A phenylalanine sits in a loop of the target, a homing endonuclease LAGLIDADG domain-containing protein, its greasy ring flanked in sequence by a lysine and a glutamate. Facing this part of the protein is a helical minibinder of 70 residues.

Target sequence: MKISMDDSRFSSISGLLEFVKGSIKFEIKLEGIQDKYDLIKETIKKFKYQKLSRKDKHIVRLYLKKLTSYKKAQLNRLISKAIDKKLEHKIYERKNPHQVYTSADIKLLEQTDALHRRLNRFATKEILRREAEVFGKSKYQHIAGVSSSHIDNLRKSKIYRQF

Starting binder: SREEMLRRMMRAFLYVGLIKPSIALKLKKQFLEMAEERGLDVERFREVIEEFERYGESEAGIRYLLEKYQ

Structure prediction before any mutation:
Amino acid sequence: MKISMDDSRFSSISGLLEFVKGSIKFEIKLEGIQDKYDLIKETIKKFKYQKLSRKDKHIVRLYLKKLTSYKKAQLNRLISKAIDKKLEHKIYERKNPHQVYTSADIKLLEQTDALHRRLNRFATKEILRREAEVFGKSKYQHIAGVSSSHIDNLRKSKIYRQF
Amino acid sequence: SREEMLRRMMRAFLYVGLIKPSIALKLKKQFLEMAEERGLDVERFREVIEEFERYGESEAGIRYLLEKYQ
């Protein structure tokens, strides 16, 4: 048994267990199948699940079960698929993957960044999505579909920097 | 203690972010509601979330926050 380890890796597993214990009477759950699959895939990858001790694998499974609400058998099947890189949830999503954003769209991004002091691209994507989908602001409808990586590109554009 | 529980929940939020930042952000409201229900310092939790929204796009940033909120 290793007792001397990378502190951050060790703390990460204990942090998962602490979250599970601290949330036992409270419901936190992902609502989308894609988000559940993404959580499983990223967790397996980041913790190198296959190399974990039996005890640590169990902690990871408790964490995933808590957030995904999958039962033990289903979760184990999904974990196996994630290890084999076969865990996919295919939804038709169309689509503007080659979307050309107008100067008005880029201005809305810049205004959002100015208001929030330029949050990271993931937080900014969520804010833009909520402006259109939760708050019903129609002028955000186009920019609300932007990917987080595309936000990085738009922030570097000449049009963005004019503002 | 409430302080220890708050610390563990803040770190748990950051660990979700370390796995995938967009998932942590989708859970933001639920984390805040959980802290409020337990009578924890919600404003301090908001502070951690704000730092995550600013610095948490990289593993290095998230690990810095985990170290800060030991």
């Amino acid at each position: 048994m290793k007792i001397s380890m990378d502190d951050s890796r060790f703390s990460s597993i204990s942090g998962l267990l602490e979250f599970v214990k601290g949330s036992i009477k409270f419901e936190i759950k992902l609502e989308g199948i894609q988000d559940k699959y993404d959580l499983i895939k990223e967790t397996i990858k980041k913790f190198k699940y296959q190399k974990l001790s039996r005890k640590d694998k169990h902690i990871v499974r408790l964490y995933l079960k808590k957030l995904t609400s999958y039962k033990k058998a289903q979760l184990n099947r999904l974990i196996s698929k994630a290890i084999d890189k076969k865990l996919e949830h295919k939804i038709y999503e169309r689509k503007n993957p080659h979307q050309v954003y107008t100067s008005a769209d880029i201005k809305l991004l810049e205004q959002t960044d100015a208001l929030h002091r330029r949050l990271n691209r993931f937080a900014t994507k969520e804010i833009l999505r909520r402006e259109a989908e939760v708050f019903g602001k129609s002028k955000y409808q186009h920019i609300a579909g932007v990917s987080s990586s595309h936000i990085d590109n738009l922030r570097k554009s000449k049009i963005y920097r004019q503002f | 203690s409430r302080e220890e529980m708050l610390r563990r929940m803040m770190r748990a939020f950051l660990y979700v972010g370390l796995i995938k930042p967009s998932i942590a952000l989708k859970l933001k409201k639920q984390f805040l509601e959980m802290a409020e229900e337990r009578g924890l310092d919600v404003e301090r939790f908001r502070e951690v979330i704000e730092e995550f929204e600013r610095y948490g796009e990289s593993e290095a940033g998230i690990r810095y926050l985990l170290e800060k909120y030991q």

All structures and binding effects described here come from computation, not from measurement. Mutations always refer to the binder, and each variant is built on and compared with the running best, initially the starting design.

## Variant 1: positions 25 and 57

Problem: What happens when L25R adds a charge to helix 2 and E57I removes one from a loop?

Solution: Predicted affinity is about the same, so neither mutation is kept. The binder's Leu25 lies against target Phe122 and Ala123, and its Glu57 against target Asn120 and Phe122. Neither replacement finds a steady partner, and two backbone hydrogen bonds to Asn120 also go. The contacts do not explain why these losses cost so little.

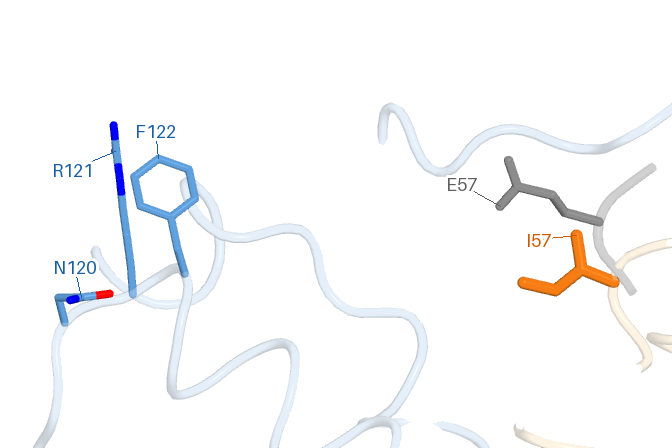
E57I near target Asn120, Arg121 and Phe122, with the old side chain gray, the new one orange and target residues blue. Here and below, any dashes link polar atoms that lie close in one sampled model; the description keeps to bonds found in a majority of the models.

## Variant 2: positions 18 and 30

Problem: How does the binder fare with L18Q in helix 1 and Q30E in helix 2?

Solution: The calculation disfavors the pair, and the starting design stands. Gln18 rests on target Lys46, which leucine only grazes. Glu30 lies against target Ile28 but lacks glutamine's hydrogen bond to the target's Lys29 backbone, perhaps because a carboxylate cannot donate one. Hydrogen bonds from helix 3 to target Asn120 and Arg117 are lost too.

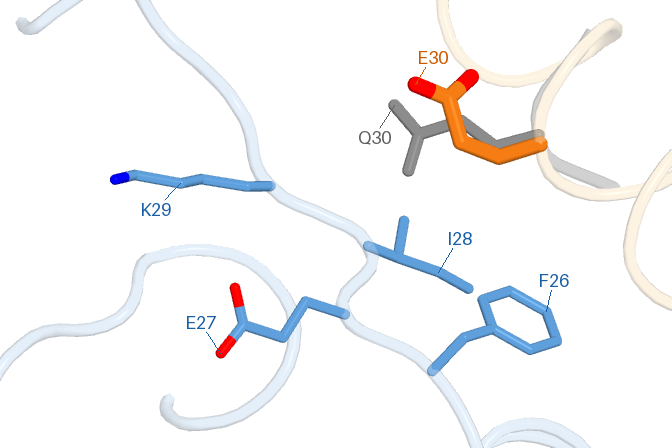
Q30E beside target Ile28 and Lys29.

## Variant 3: positions 34 and 38

Problem: What do M34Q and R38H, a turn apart on helix 2, do together?

Solution: The modelled interaction gets stronger, and both mutations enter the running best. Gln34 retains methionine's contacts with target Phe26 and Ile28 and adds a hydrogen bond to the target's Glu27 backbone. Where Arg38 only brushes target Lys25, His38 bonds to its backbone and leans on Lys25 and Phe26. Pairing with this loop's exposed backbone probably helps, though neither mutation can be credited alone.

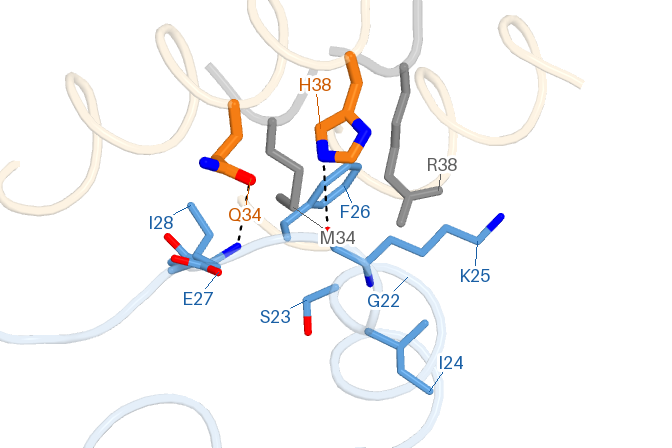
M34Q and R38H along target Lys25, Phe26, Glu27 and Ile28.

## Variant 4: position 5

Problem: What is the effect of M5F, which puts a ring early in helix 1?

Solution: The calculation shows no real preference, so Met5 stays. Methionine already touches target Phe26, and phenylalanine reaches target Lys25 as well. Other contacts shuffle: the binder's Phe31 gains Phe26 while its His38 loses it. The gains and losses may simply cancel.

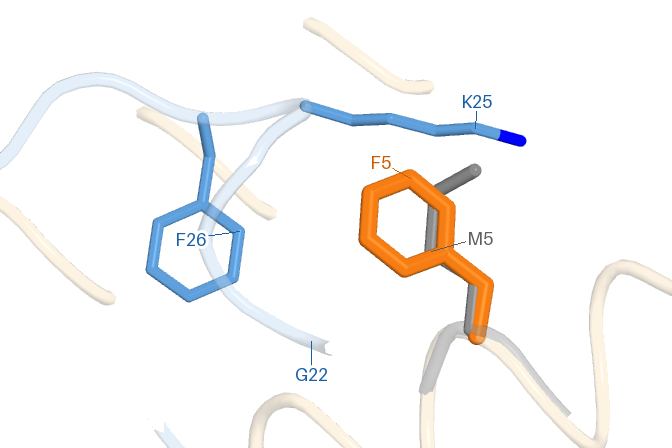
M5F near target Gly22, Lys25 and Phe26, with the old binder laid onto the new pose.

## Variant 5: positions 11 and 26

Problem: What follows when R11F and K26W trade two positive charges for aromatic rings?

Solution: Predicted affinity is far lower, and both are discarded. Arg11 in helix 1 forms a salt bridge with target Glu18, and Lys26 in helix 2 forms one with target Asp35. Phe11 has no lasting contact, while Trp26 touches Asp35 without pairing with its charge. Losing both bridges is a likely cause, along with the binder's lost His38 hydrogen bond.

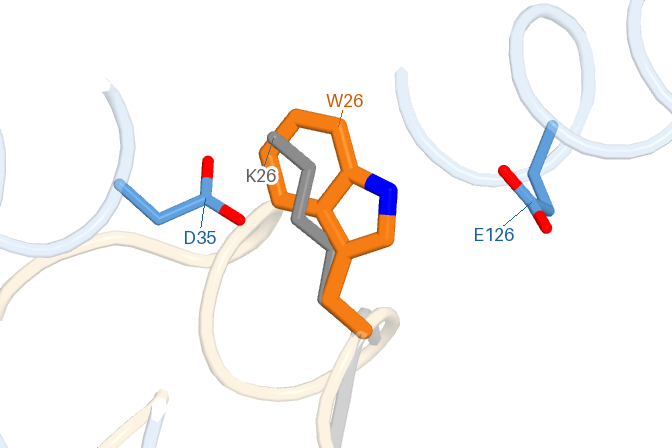
K26W near target Asp35 and Glu126, with the old binder overlaid on the new pose.

## Variant 6: positions 27 and 67

Problem: How does enlarging one side chain with L27F and shortening another with E67D play out?

Solution: The modelled interaction gets weaker, leaving the running best unchanged. In helix 2, Phe27 keeps leucine's contacts with target Ile28 and Leu30 and adds target Lys29 and Leu67. In helix 4, Asp67 hardly reaches target Phe10, on which glutamate rests. The binder's Arg11 and Gln34 also lose some packing, so the ring's wider reach may be outweighed elsewhere.

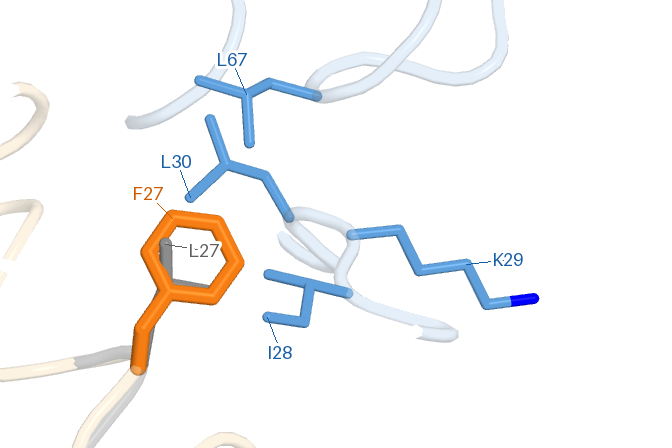
L27F among target Ile28, Lys29, Leu30 and Leu67, with the old binder overlaid on the new pose.

## Variant 7: positions 26 and 30

Problem: What comes of two larger side chains on helix 2, K26R and Q30W?

Solution: This variant is disfavored by the calculation and set aside. Arg26 preserves the salt bridge to target Asp35 and adds one to target Glu126, but approaches the target's positive Arg129. Trp30 still bonds to the backbone of target Lys29 and also bonds to target Glu31. Charge repulsion may count against these gains, but the contacts give no clear explanation.

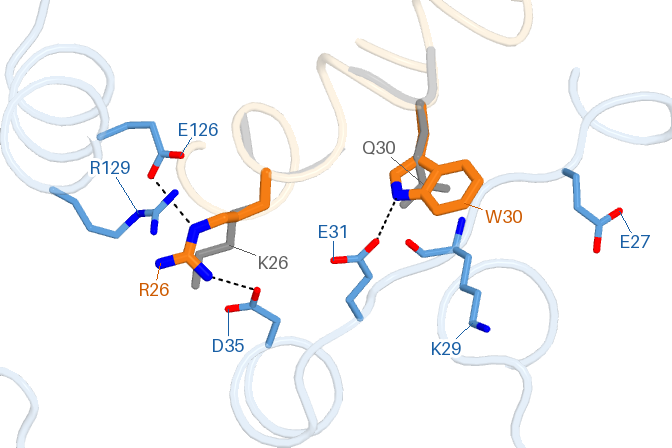
Q30W and K26R near target Lys29, Glu31, Asp35, Glu126 and Arg129, with the old binder overlaid on the new pose.

## Variant 8: position 9

Problem: Does M9L, an exchange of hydrophobic residues in helix 1, make a difference?

Solution: Predicted affinity is higher, and Leu9 is carried forward. Both side chains touch target Phe26, which the binder's Leu40 now meets too. The branched, less flexible leucine may settle the packing around that ring. This is uncertain, since the binder's Arg8 and Arg11 lose packing and its His38 loses a hydrogen bond.

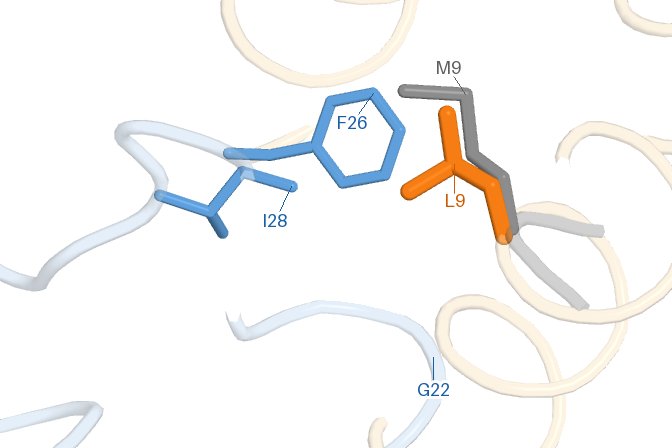
M9L near target Gly22, Phe26 and Ile28, with the old binder overlaid on the new pose.

## Variant 9: positions 40 and 59

Problem: What results from combining L40V in a loop with E59W in helix 4?

Solution: The pair lowers predicted affinity and is dropped. Trp59 lies against target Lys46, whereas glutamate only skims target Ser8, and the binder's Ile19 gains neighbors. The shorter Val40, however, no longer holds leucine's contact with target Phe26. Uncovering that ring could be the cost, though the tryptophan may contribute.

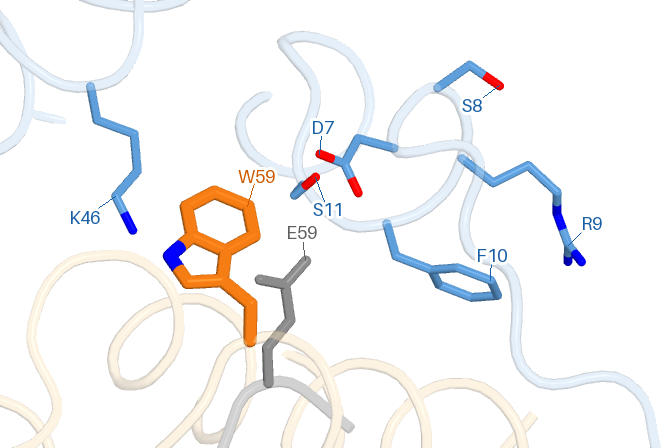
E59W near target Ser8, Phe10 and Lys46.

## Variant 10: positions 31 and 34

Problem: How does helix 2 respond to an added hydroxyl, F31Y, and an added negative charge, Q34D?

Solution: The modelled interaction gets much weaker, so neither is adopted. Tyr31 touches target Ile28 just as phenylalanine does. Asp34 still meets target Phe26 and bonds to the backbone of target Glu27, but stops packing against Glu27. These small contact changes do not account for so large a drop. One possibility is the cost of stripping water from polar groups beside hydrophobic residues.

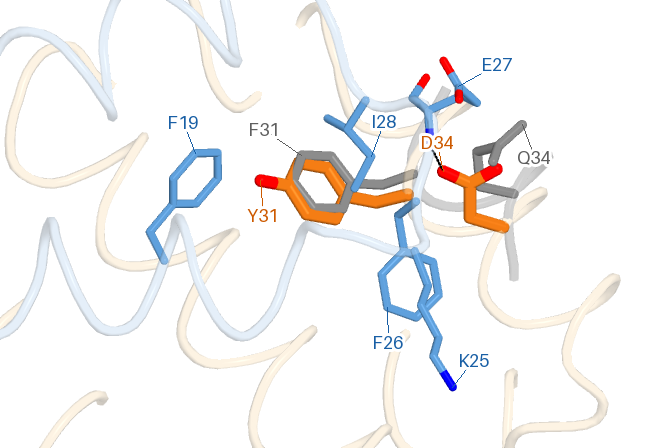
Q34D and F31Y beside target Phe26, Glu27 and Ile28.

## Variant 11: position 20

Problem: What does K20R, which keeps a positive charge in the loop after helix 1, change?

Solution: The calculation favors arginine, and it joins the running best. Lys20 scarcely reaches target Asp38, whereas Arg20 forms a salt bridge with target Glu42. Next door, the binder's Ile19 backbone gains a hydrogen bond to target Lys46. Arginine's longer reach and broad charged tip plausibly suit this acidic stretch of helix.

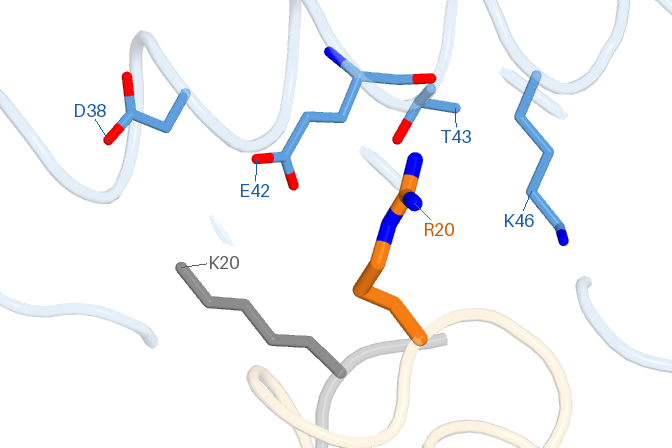
K20R near target Asp38, Glu42, Thr43 and Lys46.

## Variant 12: positions 26 and 31

Problem: What if K26E reverses a charge while F31A removes a ring?

Solution: Predicted affinity is much lower, and the running best is retained. Glu26 puts a negative charge beside target Asp35, replacing lysine's salt bridge with likely repulsion. Ala31 is almost out of reach of target Ile28, which phenylalanine covers. Either loss could matter, and this variant cannot separate them.

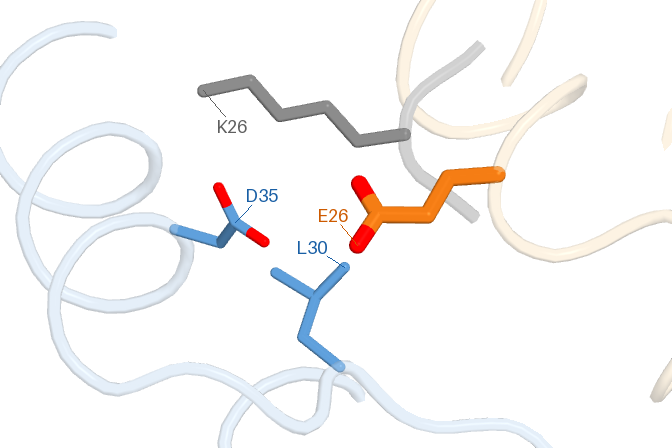
K26E beside target Leu30 and Asp35.

## Variant 13: positions 25 and 50

Problem: Where do L25M in helix 2 and E50A in helix 3 leave the design?

Solution: The modelled interaction is essentially unchanged, and neither is carried on. Leu25 has no stable contact in the running best at this stage, while Met25 reaches target Phe122 and Ala123. Position 50 makes no steady contact with either side chain. As in variant 1, packing on this patch seems to count for little.

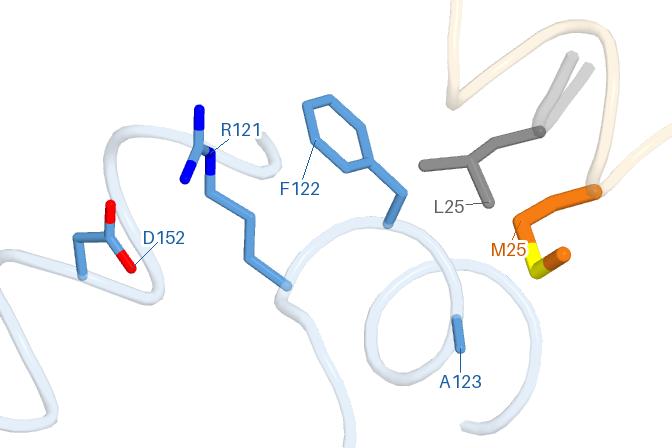
L25M near target Arg121, Phe122 and Ala123.

## Variant 14: positions 9 and 16

Problem: What happens when L9F and V16L add hydrophobic bulk to helix 1?

Solution: Predicted affinity is higher, making this the running best. Leu9 touches only target Phe26, but Phe9 spans target Ser23, Phe26 and Ile28. Leu16 sits on target Phe19, as valine does. The binder's His38 regains its bond to the target's Lys25 backbone, and its Glu57 pairs with target Arg121. Fuller packing is a reasonable explanation, with the credit undivided between the mutations.

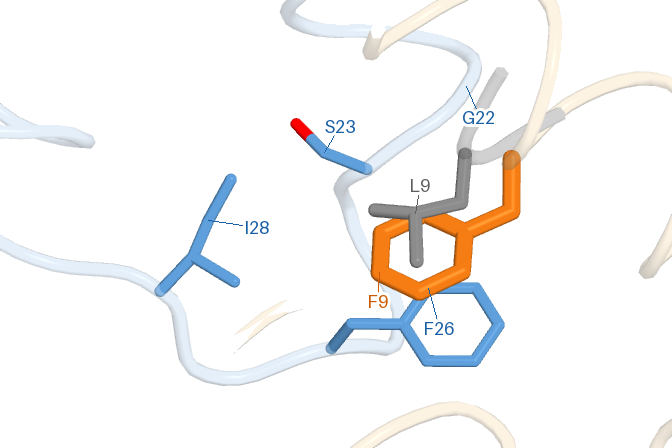
L9F against target Ser23, Phe26 and Ile28.

## Variant 15: position 58

Problem: Does the extra methyl group of S58T, in the loop before helix 4, matter?

Solution: Predicted affinity holds about level, and Ser58 remains. Neither serine nor threonine makes a lasting contact with the target, so the methyl group presumably has little to act on.

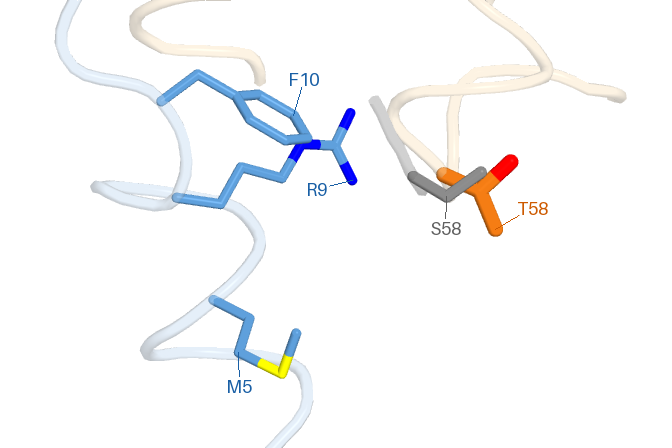
S58T with target Met5, Arg9 and Phe10.

## Variant 16: positions 9 and 20

Problem: How do two leucines, introduced by F9L and R20L, affect the design?

Solution: Together they are disfavored by the calculation and are not kept. Leu9 holds target Phe26 but gives up target Ser23 and Ile28. Leu20 lies against target Leu39 and Glu42 but cannot form arginine's salt bridge, and the binder's His38 bond disappears again. The result is consistent with undoing gains from variants 11 and 14.

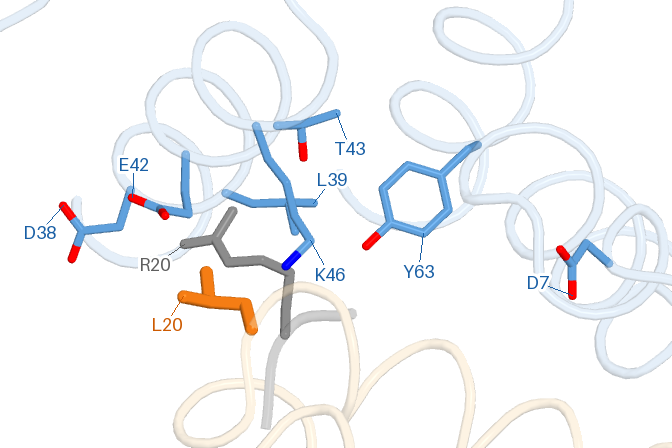
R20L near target Leu39, Glu42 and Lys46.

## What the target wants

The overall best is variant 14, which carries M9F, V16L, K20R, M34Q and R38H. Its predicted affinity is far higher than that of the start, and its interface is modelled with confidence.

Final binder: SREEMLRRFMRAFLYLGLIRPSIALKLKKQFLEQAEEHGLDVERFREVIEEFERYGESEAGIRYLLEKYQ

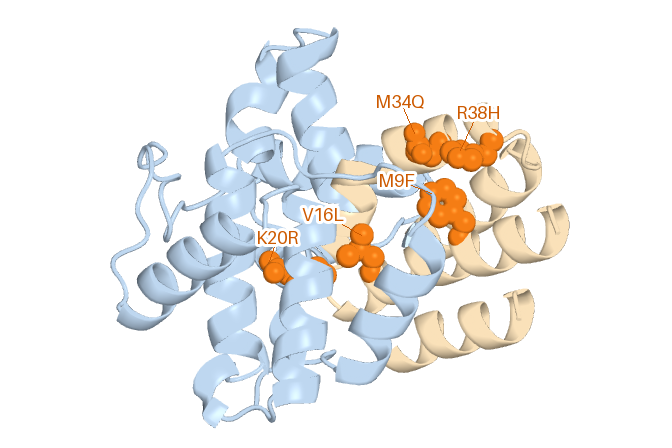
The final complex, with the target pale blue, the binder pale orange and side chains that differ from the start as orange spheres.

The predictions favor hydrophobic cover for the target's Phe26 and Ile28, supplied by the binder's Met5, Phe9, Phe31 and Leu40. Alongside it, they favor side chains that hydrogen-bond to the same loop's backbone, here the binder's Gln30, Gln34 and His38. Nonpolar binder residues at 12, 16 and 19 cover the helical surface around target Phe19 and Phe47.

Positive charges are preferred opposite the target's acids: arginine at binder position 20 for Glu42, and lysine at 26 for Asp35. Binder positions 25, 50 and 58 appear tolerant of the changes tried.

The calculation disfavors variants with acids at binder positions 26, 30 or 34, smaller side chains at 31 or 40, or new aromatic rings at 11, 26, 27, 30 or 59. Each of these comes from a paired mutation, so they are cautions more than rules for single positions.